Biochemist: The target is a DUF86 domain-containing protein, with this sequence: MVNQNIIKAKIGHIESNLQRLKEKQNITLNELKKNKDAQDIIIHNLQLSIQGCIDIASHIISDQSWPVPDTLAGLFEILMEHEIISEELSNRLKEMVGFRNIIIHEYGTLDLDKVYNILNQDIQDIYSFMKQVCIYAKI

The starting minibinder is: MPLTPREILIIILRDIIRFLEAVLAAEEDDDDDDDDEDKNYLRKLINQLRPLLDKPDITDKDFEKMDVIMYVMFHTYENIVNR

Backbone model:
Amino acid sequence: MVNQNIIKAKIGHIESNLQRLKEKQNITLNELKKNKDAQDIIIHNLQLSIQGCIDIASHIISDQSWPVPDTLAGLFEILMEHEIISEELSNRLKEMVGFRNIIIHEYGTLDLDKVYNILNQDIQDIYSFMKQVCIYAKI
Amino acid sequence: MPLTPREILIIILRDIIRFLEAVLAAEEDDDDDDDDEDKNYLRKLINQLRPLLDKPDITDKDFEKMDVIMYVMFHTYENIVNR
Repeated sequence: MVNQNIIKAKIGHIESNLQRLKEKQNITLNELKKNKDAQDIIIHNLQLSIQGCIDIASHIISDQSWPVPDTLAGLFEILMEHEIISEELSNRLKEMVGFRNIIIHEYGTLDLDKVYNILNQDIQDIYSFMKQVCIYAKI
Repeated sequence: MPLTPREILIIILRDIIRFLEAVLAAEEDDDDDDDDEDKNYLRKLINQLRPLLDKPDITDKDFEKMDVIMYVMFHTYENIVNR
């Protein structure tokens, strides 16, 4: 059985990052392109939020002693196979892992149009992940 | 010639394996340690990681697998030391 306090703490860290992103959701694309500080805050907290989802998935797989997948995206496939998250959410989170890898390896060439779309549309998938994990962990 | 980031990662991962093996050895005070699910899982993870580190031609897919193992292994280590 997963430790609820560990899951709660990991969710709390993600919520902190999501709150910083929510404070920036009123920014327009033109404002984002002109404001380096806003860019850094948004990209940093997106990276940490996605990393938090990876961390929760890794913790659950470790707690259950499940076989390790070949990729970070595969962590979410394992959770889907065990019915912790839906297939739709798993597919969306796999795409977010791809974005996280771009942030880490290609930060200076990051597409700000994509950052803007993720900020306004895709962070809902992180909220959905936390909700489905809470159901699994009986929080 | 300076080491590449990937060569540095390999050195670090070898040191991490040495450290984890020392943790497992230190936890073997009890004769029934072989029944410890977390320790057995950690041994399985180490056994998956070591052959990847020893490959003569480590591919990008191998490095991705190393990353996944490392993330899971960290949590397994925490389960062992915090219980």

All structures and binding outcomes here are computed predictions, not measurements.

The first trial is Tyr41Glu, in the binder's second helix. Would you predict a stronger or weaker binder?

Structural biologist: Much weaker, by prediction. Binder Tyr41 rests against target Ser62, Ser65 and Trp66 and hydrogen-bonds to the Trp66 backbone. Glutamate only grazes target Trp66 and Val68, and some packing by the binder's third helix goes too. A flexible, charged side chain seems a poor substitute for the ring. The starting design remains our template, the best so far.

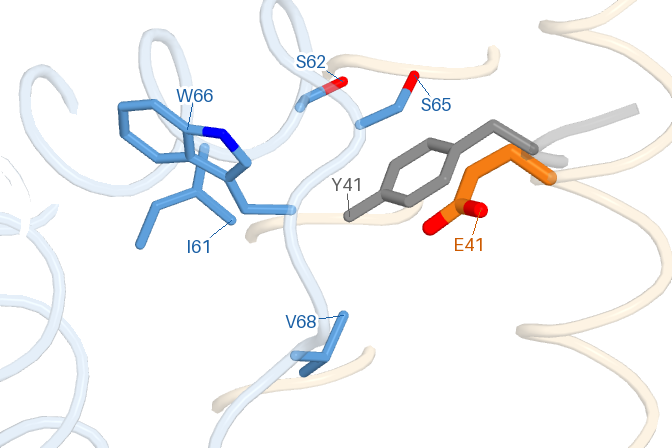
Binder Tyr41Glu, with the old side chain in gray, the new one in orange, and target residues including Ser62, Ser65 and Trp66 in blue. Here and below, any dashes link polar atoms that lie close in one sampled model; only those that persist from model to model count as bonds in the text.

Biochemist: Is Tyr41Phe an improvement or a regression over the template?

Structural biologist: A predicted regression, though milder than with glutamate. Phenylalanine still lies against target Ser65 and Trp66, but loses the Ser62 contact and the bond to the Trp66 backbone. Tyrosine's ring and hydroxyl both appear to contribute, so it stays.

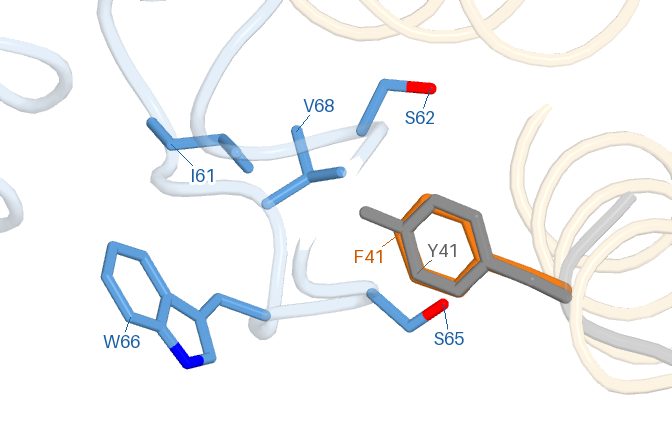
Binder Tyr41Phe beside target Ser62, Ser65 and Trp66.

Biochemist: Is Val72Phe, in the third helix, expected to keep, gain or lose binding?

Structural biologist: It is expected to lose a great deal. Binder Val72 nestles among target Ser58, Ile61, Ser62 and Val68. Phenylalanine additionally reaches target Pro69 and Leu75, but binder Tyr41, Val68 and Tyr71 lose their packing against target Trp66, Leu75 and Gln51, respectively. The larger ring probably crowds the site and unsettles its neighbours. Valine stays.

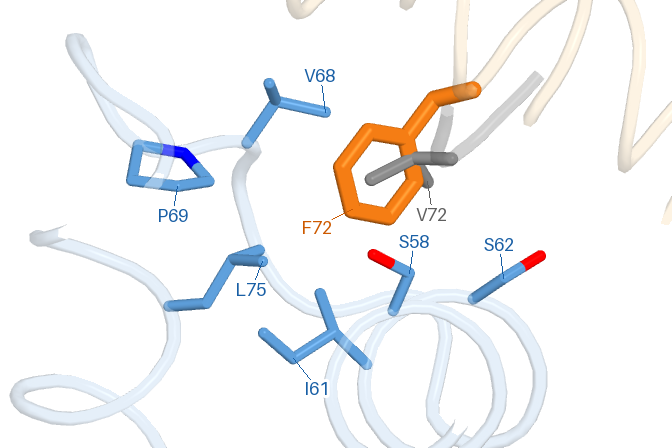
Binder Val72Phe among target Ser58, Ile61, Ser62, Val68, Pro69 and Leu75.

Biochemist: Is Glu64Asp together with His75Gln, both in the third helix, predicted to bind less well than the template?

Structural biologist: No, better binding is predicted, and this becomes the template. Binder Glu64 only brushes target Asp70 and Thr71, whereas the shorter aspartate settles against Thr71. Binder Gln75 keeps histidine's packing against target Ser58 and His59, but hydrogen-bonds to Lys10 instead of Asp55. Binder Asn79 also gains a hydrogen bond to target Ser62. A neutral amide plausibly suits the nearby lysine, but neither mutation can be credited alone.

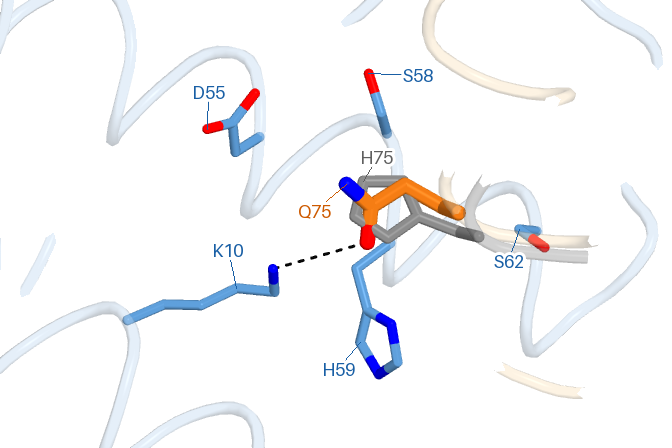
Binder His75Gln with target Lys10, Asp55, Ser58 and His59.

Biochemist: What does Lys65Glu do to affinity?

Structural biologist: It lowers the predicted affinity. Binder Lys65, on the third helix, lies along a target loop, hydrogen-bonding to the backbone of Val68 and Pro69 and forming a salt bridge with Asp70. Glutamate retains a backbone-to-backbone bond with target Asp70, but gives up the rest and brings negative charges together. A new salt bridge from binder Asp67 to target Arg100 apparently cannot compensate, so lysine stays.

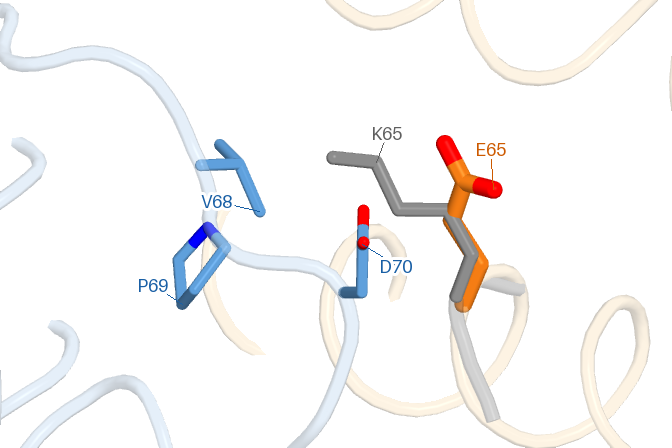
Binder Lys65Glu beside target Val68, Pro69 and Asp70.

Biochemist: Predict which way Leu45Phe plus Tyr71Phe shifts affinity.

Structural biologist: Downward; it is predicted to drop sharply, and neither is kept. At binder position 45, in the second helix, either side chain touches target Val68. At position 71, in the third, phenylalanine still sits against target Gln51, Ile54 and Leu72, but lacks tyrosine's hydrogen bonds to Gln51 and Arg100. Added bulk at 45, the changed ring at 71, or both could be responsible; this trial cannot separate them.

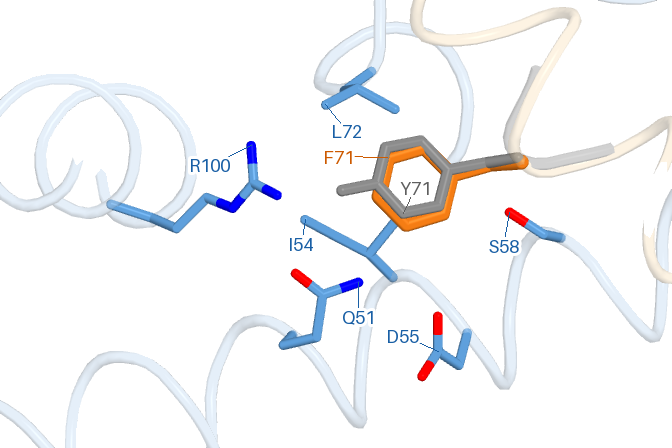
Binder Tyr71Phe with target Gln51, Ile54, Leu72 and Arg100.

Biochemist: With Asp64Gln and Gln75Lys, would you call the binder stronger or weaker?

Structural biologist: Far weaker in the prediction, so the template stands. Binder residue 64 still contacts target Thr71. Binder Lys75 gains a salt bridge with target Asp55, but replaces glutamine's hydrogen bond to target Lys10 with a positive charge close to that lysine. Repulsion may outweigh the new pairing, although the mutation at 64 could also contribute.

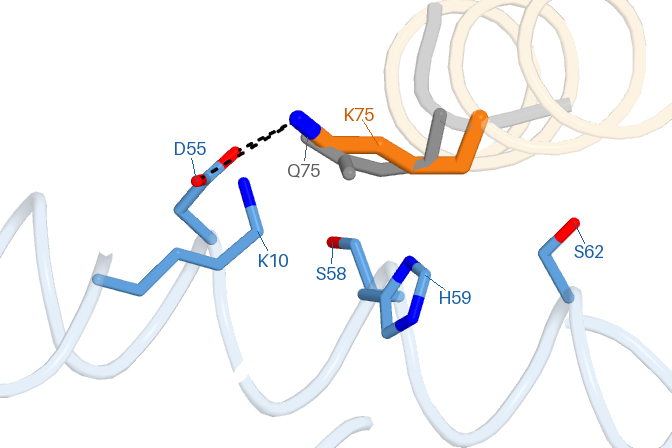
Binder Gln75Lys near target Lys10, Asp55, Ser58 and His59.

Biochemist: Is Lys61Glu an improvement or a regression?

Structural biologist: Neither; it is predicted to perform on par and is not adopted. Binder Lys61, in the third helix, has no lasting contact with the target, and glutamate only skims target Asp70. The position seems too peripheral for charge reversal to matter.

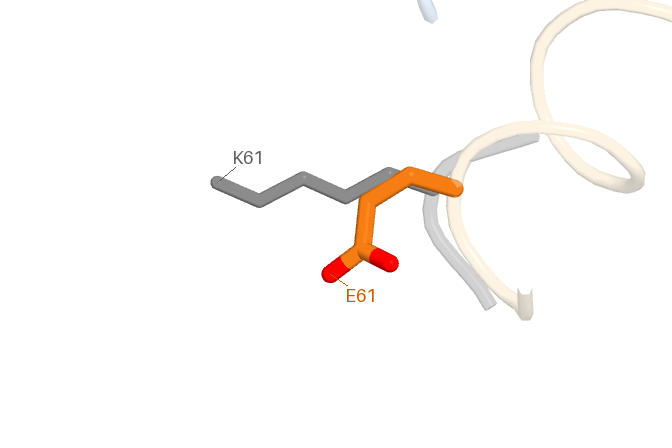
Binder Lys61Glu, with no target residue near enough to draw.

Biochemist: Should Lys65Val keep, gain or lose binding?

Structural biologist: It is expected to lose binding. Valine touches target Asp70, but the salt bridge, the hydrogen bonds to that loop's backbone and the packing against Pro69 disappear. Since a neutral replacement suffers as well as an acidic one, lysine's own interactions probably matter, and it stays.

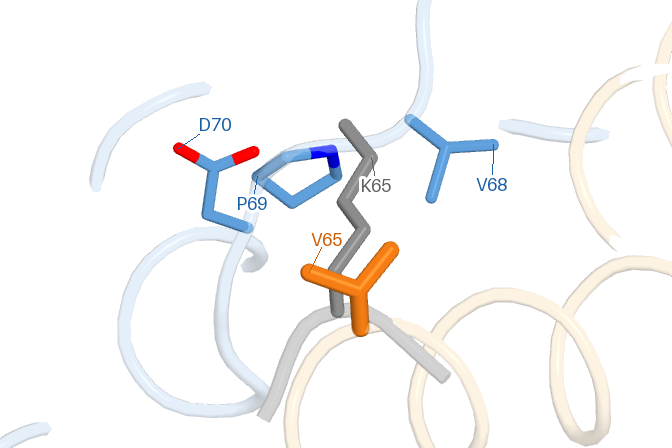
Binder Lys65Val beside target Val68, Pro69 and Asp70.

Biochemist: Is the Asn79Ile variant expected to bind less well than the template?

Structural biologist: No, better binding is expected. Binder Asn79, late in the third helix, hydrogen-bonds to target Ser62. Isoleucine trades that for packing across target His59, Ser62 and Asp63, while binder Gln75 gains a hydrogen bond to His59. Even polar residues offer carbon surfaces, and covering them may be worth more than an exposed hydrogen bond that competes with water. This becomes the template.

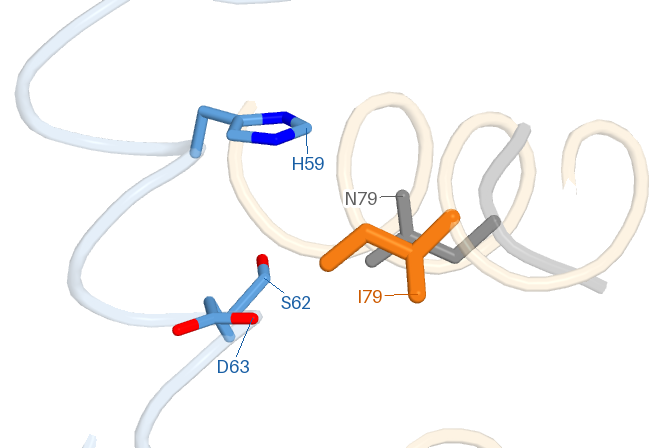
Binder Asn79Ile with target His59, Ser62 and Asp63.

Biochemist: What do Val68Thr and Ile69Leu, neighbours on the binder's third helix, do to affinity?

Structural biologist: Nothing meaningful; computed affinity holds steady. Threonine, shaped much like valine, keeps the contacts with target Val68, Pro69, Thr71, Leu72 and Leu75, and adds a hydrogen bond to the Leu72 backbone. Binder Leu69 meets target Val68 more fully than isoleucine does, but binder Lys65 loses its bond to target Pro69. Gains and losses may cancel, and neither mutation is kept.

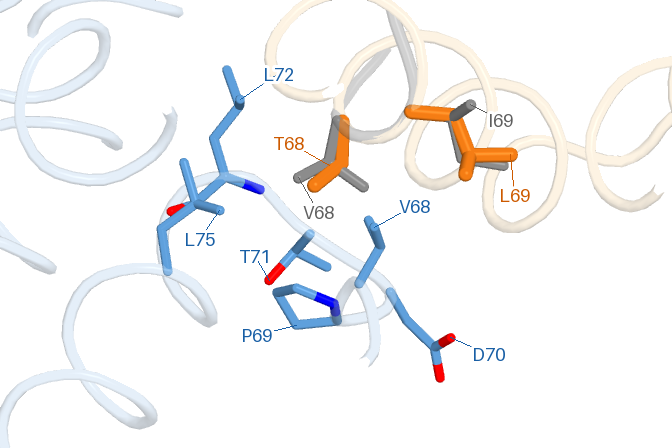
Binder Val68Thr and Ile69Leu with target Val68, Pro69, Thr71, Leu72 and Leu75.

Biochemist: Which way do you predict Asp34Pro shifts affinity?

Structural biologist: Neither way; it is predicted to be unchanged. Binder residue 34 lies in a loop and makes no persistent target contact in either form. The loop appears to tolerate proline's rigidity, but the template keeps aspartate.

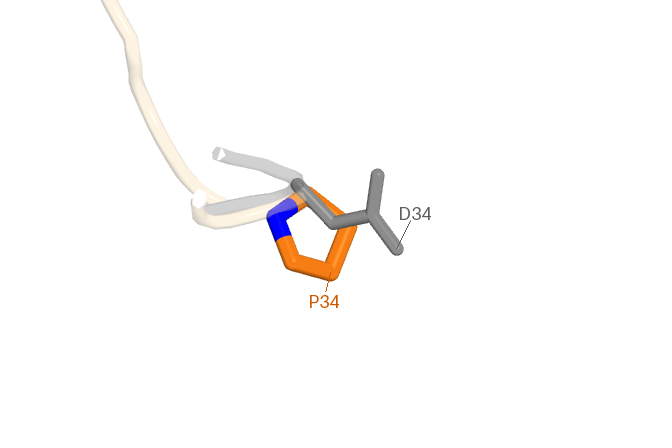
Binder Asp34Pro, with no target residue within drawing range.

Biochemist: Would Ala22Gly make a stronger or weaker binder?

Structural biologist: Neither; modelled binding is comparable. This position is in the binder's first helix, where neither residue engages the target. Glycine can destabilize helices, but no binding cost shows here. Alanine stays.

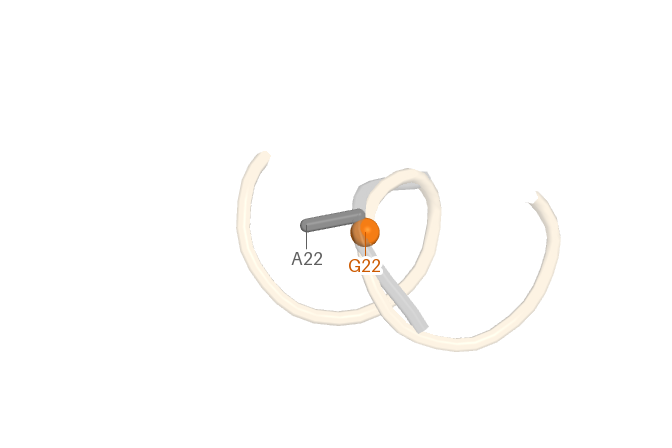
Binder Ala22Gly, with no target residue close enough to show.

Biochemist: Is Gln75Tyr with Asn82Asp an improvement or a regression?

Structural biologist: A large predicted regression, so both are dropped. Binder Tyr75 still lies against target Ser58 and His59 and now hydrogen-bonds to Asp55, but glutamine's bonds to Lys10 and His59 are gone. Near the end of the same helix, binder Asn82 leans on target Ile6, a contact aspartate loses. Binder Tyr41 and Val72 also shed some packing. The bulky ring may shift the interface, though the mutations' effects cannot be separated.

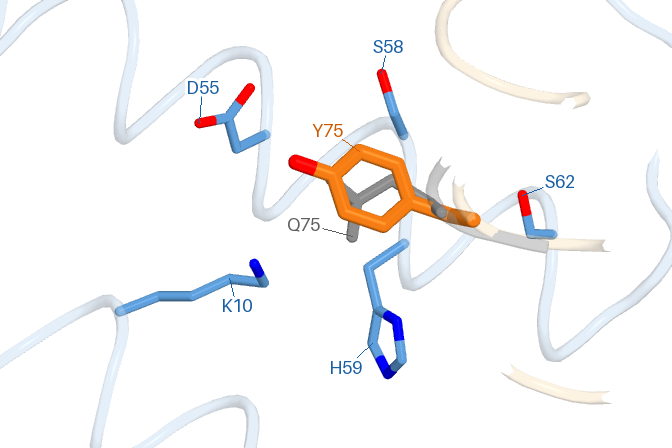
Binder Gln75Tyr near target Lys10, Asp55, Ser58 and His59.

Biochemist: Is Tyr71Trp expected to keep, gain or lose binding?

Structural biologist: It is expected to keep it. Tryptophan forfeits the hydrogen bonds to target Gln51 and Arg100, yet still covers Gln51, Ile54 and Leu72 and extends to Asp55. Binder Gln75 also gains a bond to that aspartate. Tyrosine's hydrogen bonds therefore look replaceable, perhaps by broader packing. The template is unchanged.

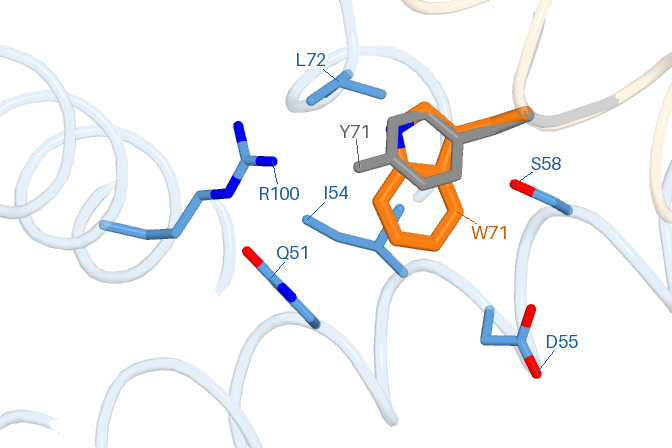
Binder Tyr71Trp with target Gln51, Ile54, Asp55, Leu72 and Arg100.

Biochemist: Is Val68Thr with Asn82Ser predicted to bind less well than the template?

Structural biologist: No, comparable binding is predicted. Binder Thr68 again preserves valine's packing and bonds to the backbone of target Leu72. Binder Ser82 only brushes target Asn3 and Ile6, where asparagine sits firmly against Ile6. That contact seems dispensable, at least in this pairing. Neither mutation is carried forward.

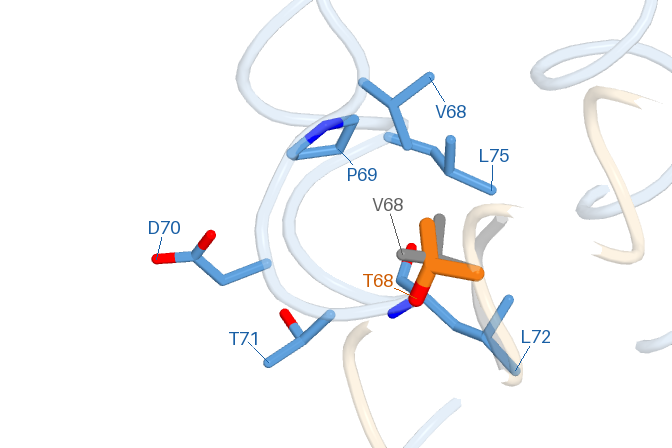
Binder Val68Thr among target Val68, Pro69, Thr71, Leu72 and Leu75.

Biochemist: What does combining Val68Thr with Tyr71Trp do to affinity?

Structural biologist: Nothing appreciable; predicted affinity holds, and so does the template. Threonine adds its bond to the target Leu72 backbone, while tryptophan exchanges the bonds to target Gln51 and Arg100 for contact with Asp55. Threonine's new bond may merely repay the cost of taking its hydroxyl out of water.

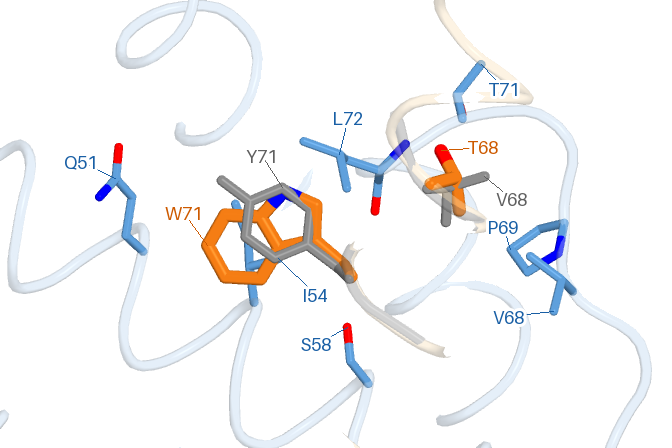
Binder Val68Thr and Tyr71Trp with target Gln51, Ile54, Val68, Pro69 and Leu72.

Biochemist: Which design comes out best overall?

Structural biologist: The one carrying Glu64Asp, His75Gln and Asn79Ile. It is predicted to bind better than the start, and its interface is modelled with confidence.

Its sequence is: MPLTPREILIIILRDIIRFLEAVLAAEEDDDDDDDDEDKNYLRKLINQLRPLLDKPDITDKDFDKMDVIMYVMFQTYEIIVNR

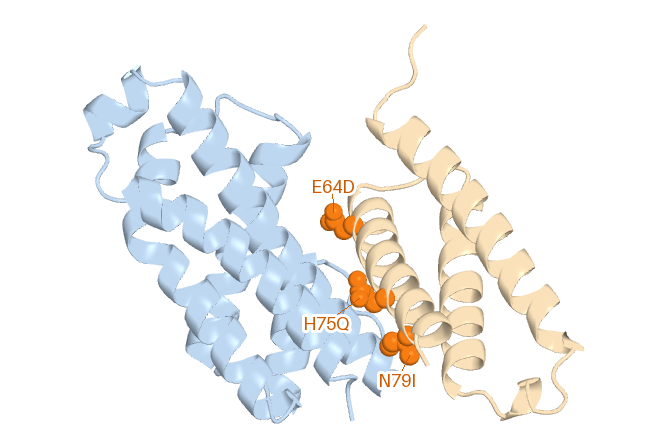
The whole final complex, with the target in pale blue, the binder in pale orange and the side chains that differ from the start as orange spheres.

Biochemist: What does this target want from a binder?

Structural biologist: The predictions favor an interface carried by the binder's second and third helices. They prefer tyrosine at 41, with both ring and hydroxyl, against target Trp66, and lysine at 65 to engage target Asp70 and the adjoining backbone. Compact, branched side chains suit the middle: valine or threonine at binder position 68, and valine at 72. Position 71 accepts tyrosine or tryptophan. Glutamine at 75, favored alongside aspartate at 64, offers a neutral partner to target Lys10 and His59, while hydrophobic isoleucine at 79 covers target His59, Ser62 and Asp63.

On the binder, the predictions argue against acidic residues at 41 or 65, valine at 65 and a bulky ring at 72. Lysine or tyrosine at 75, and phenylalanine at 45 and 71, also look risky, though that evidence comes only from paired mutations. The mutations at 22, 34 and 61, outside the main interface, make little predicted difference.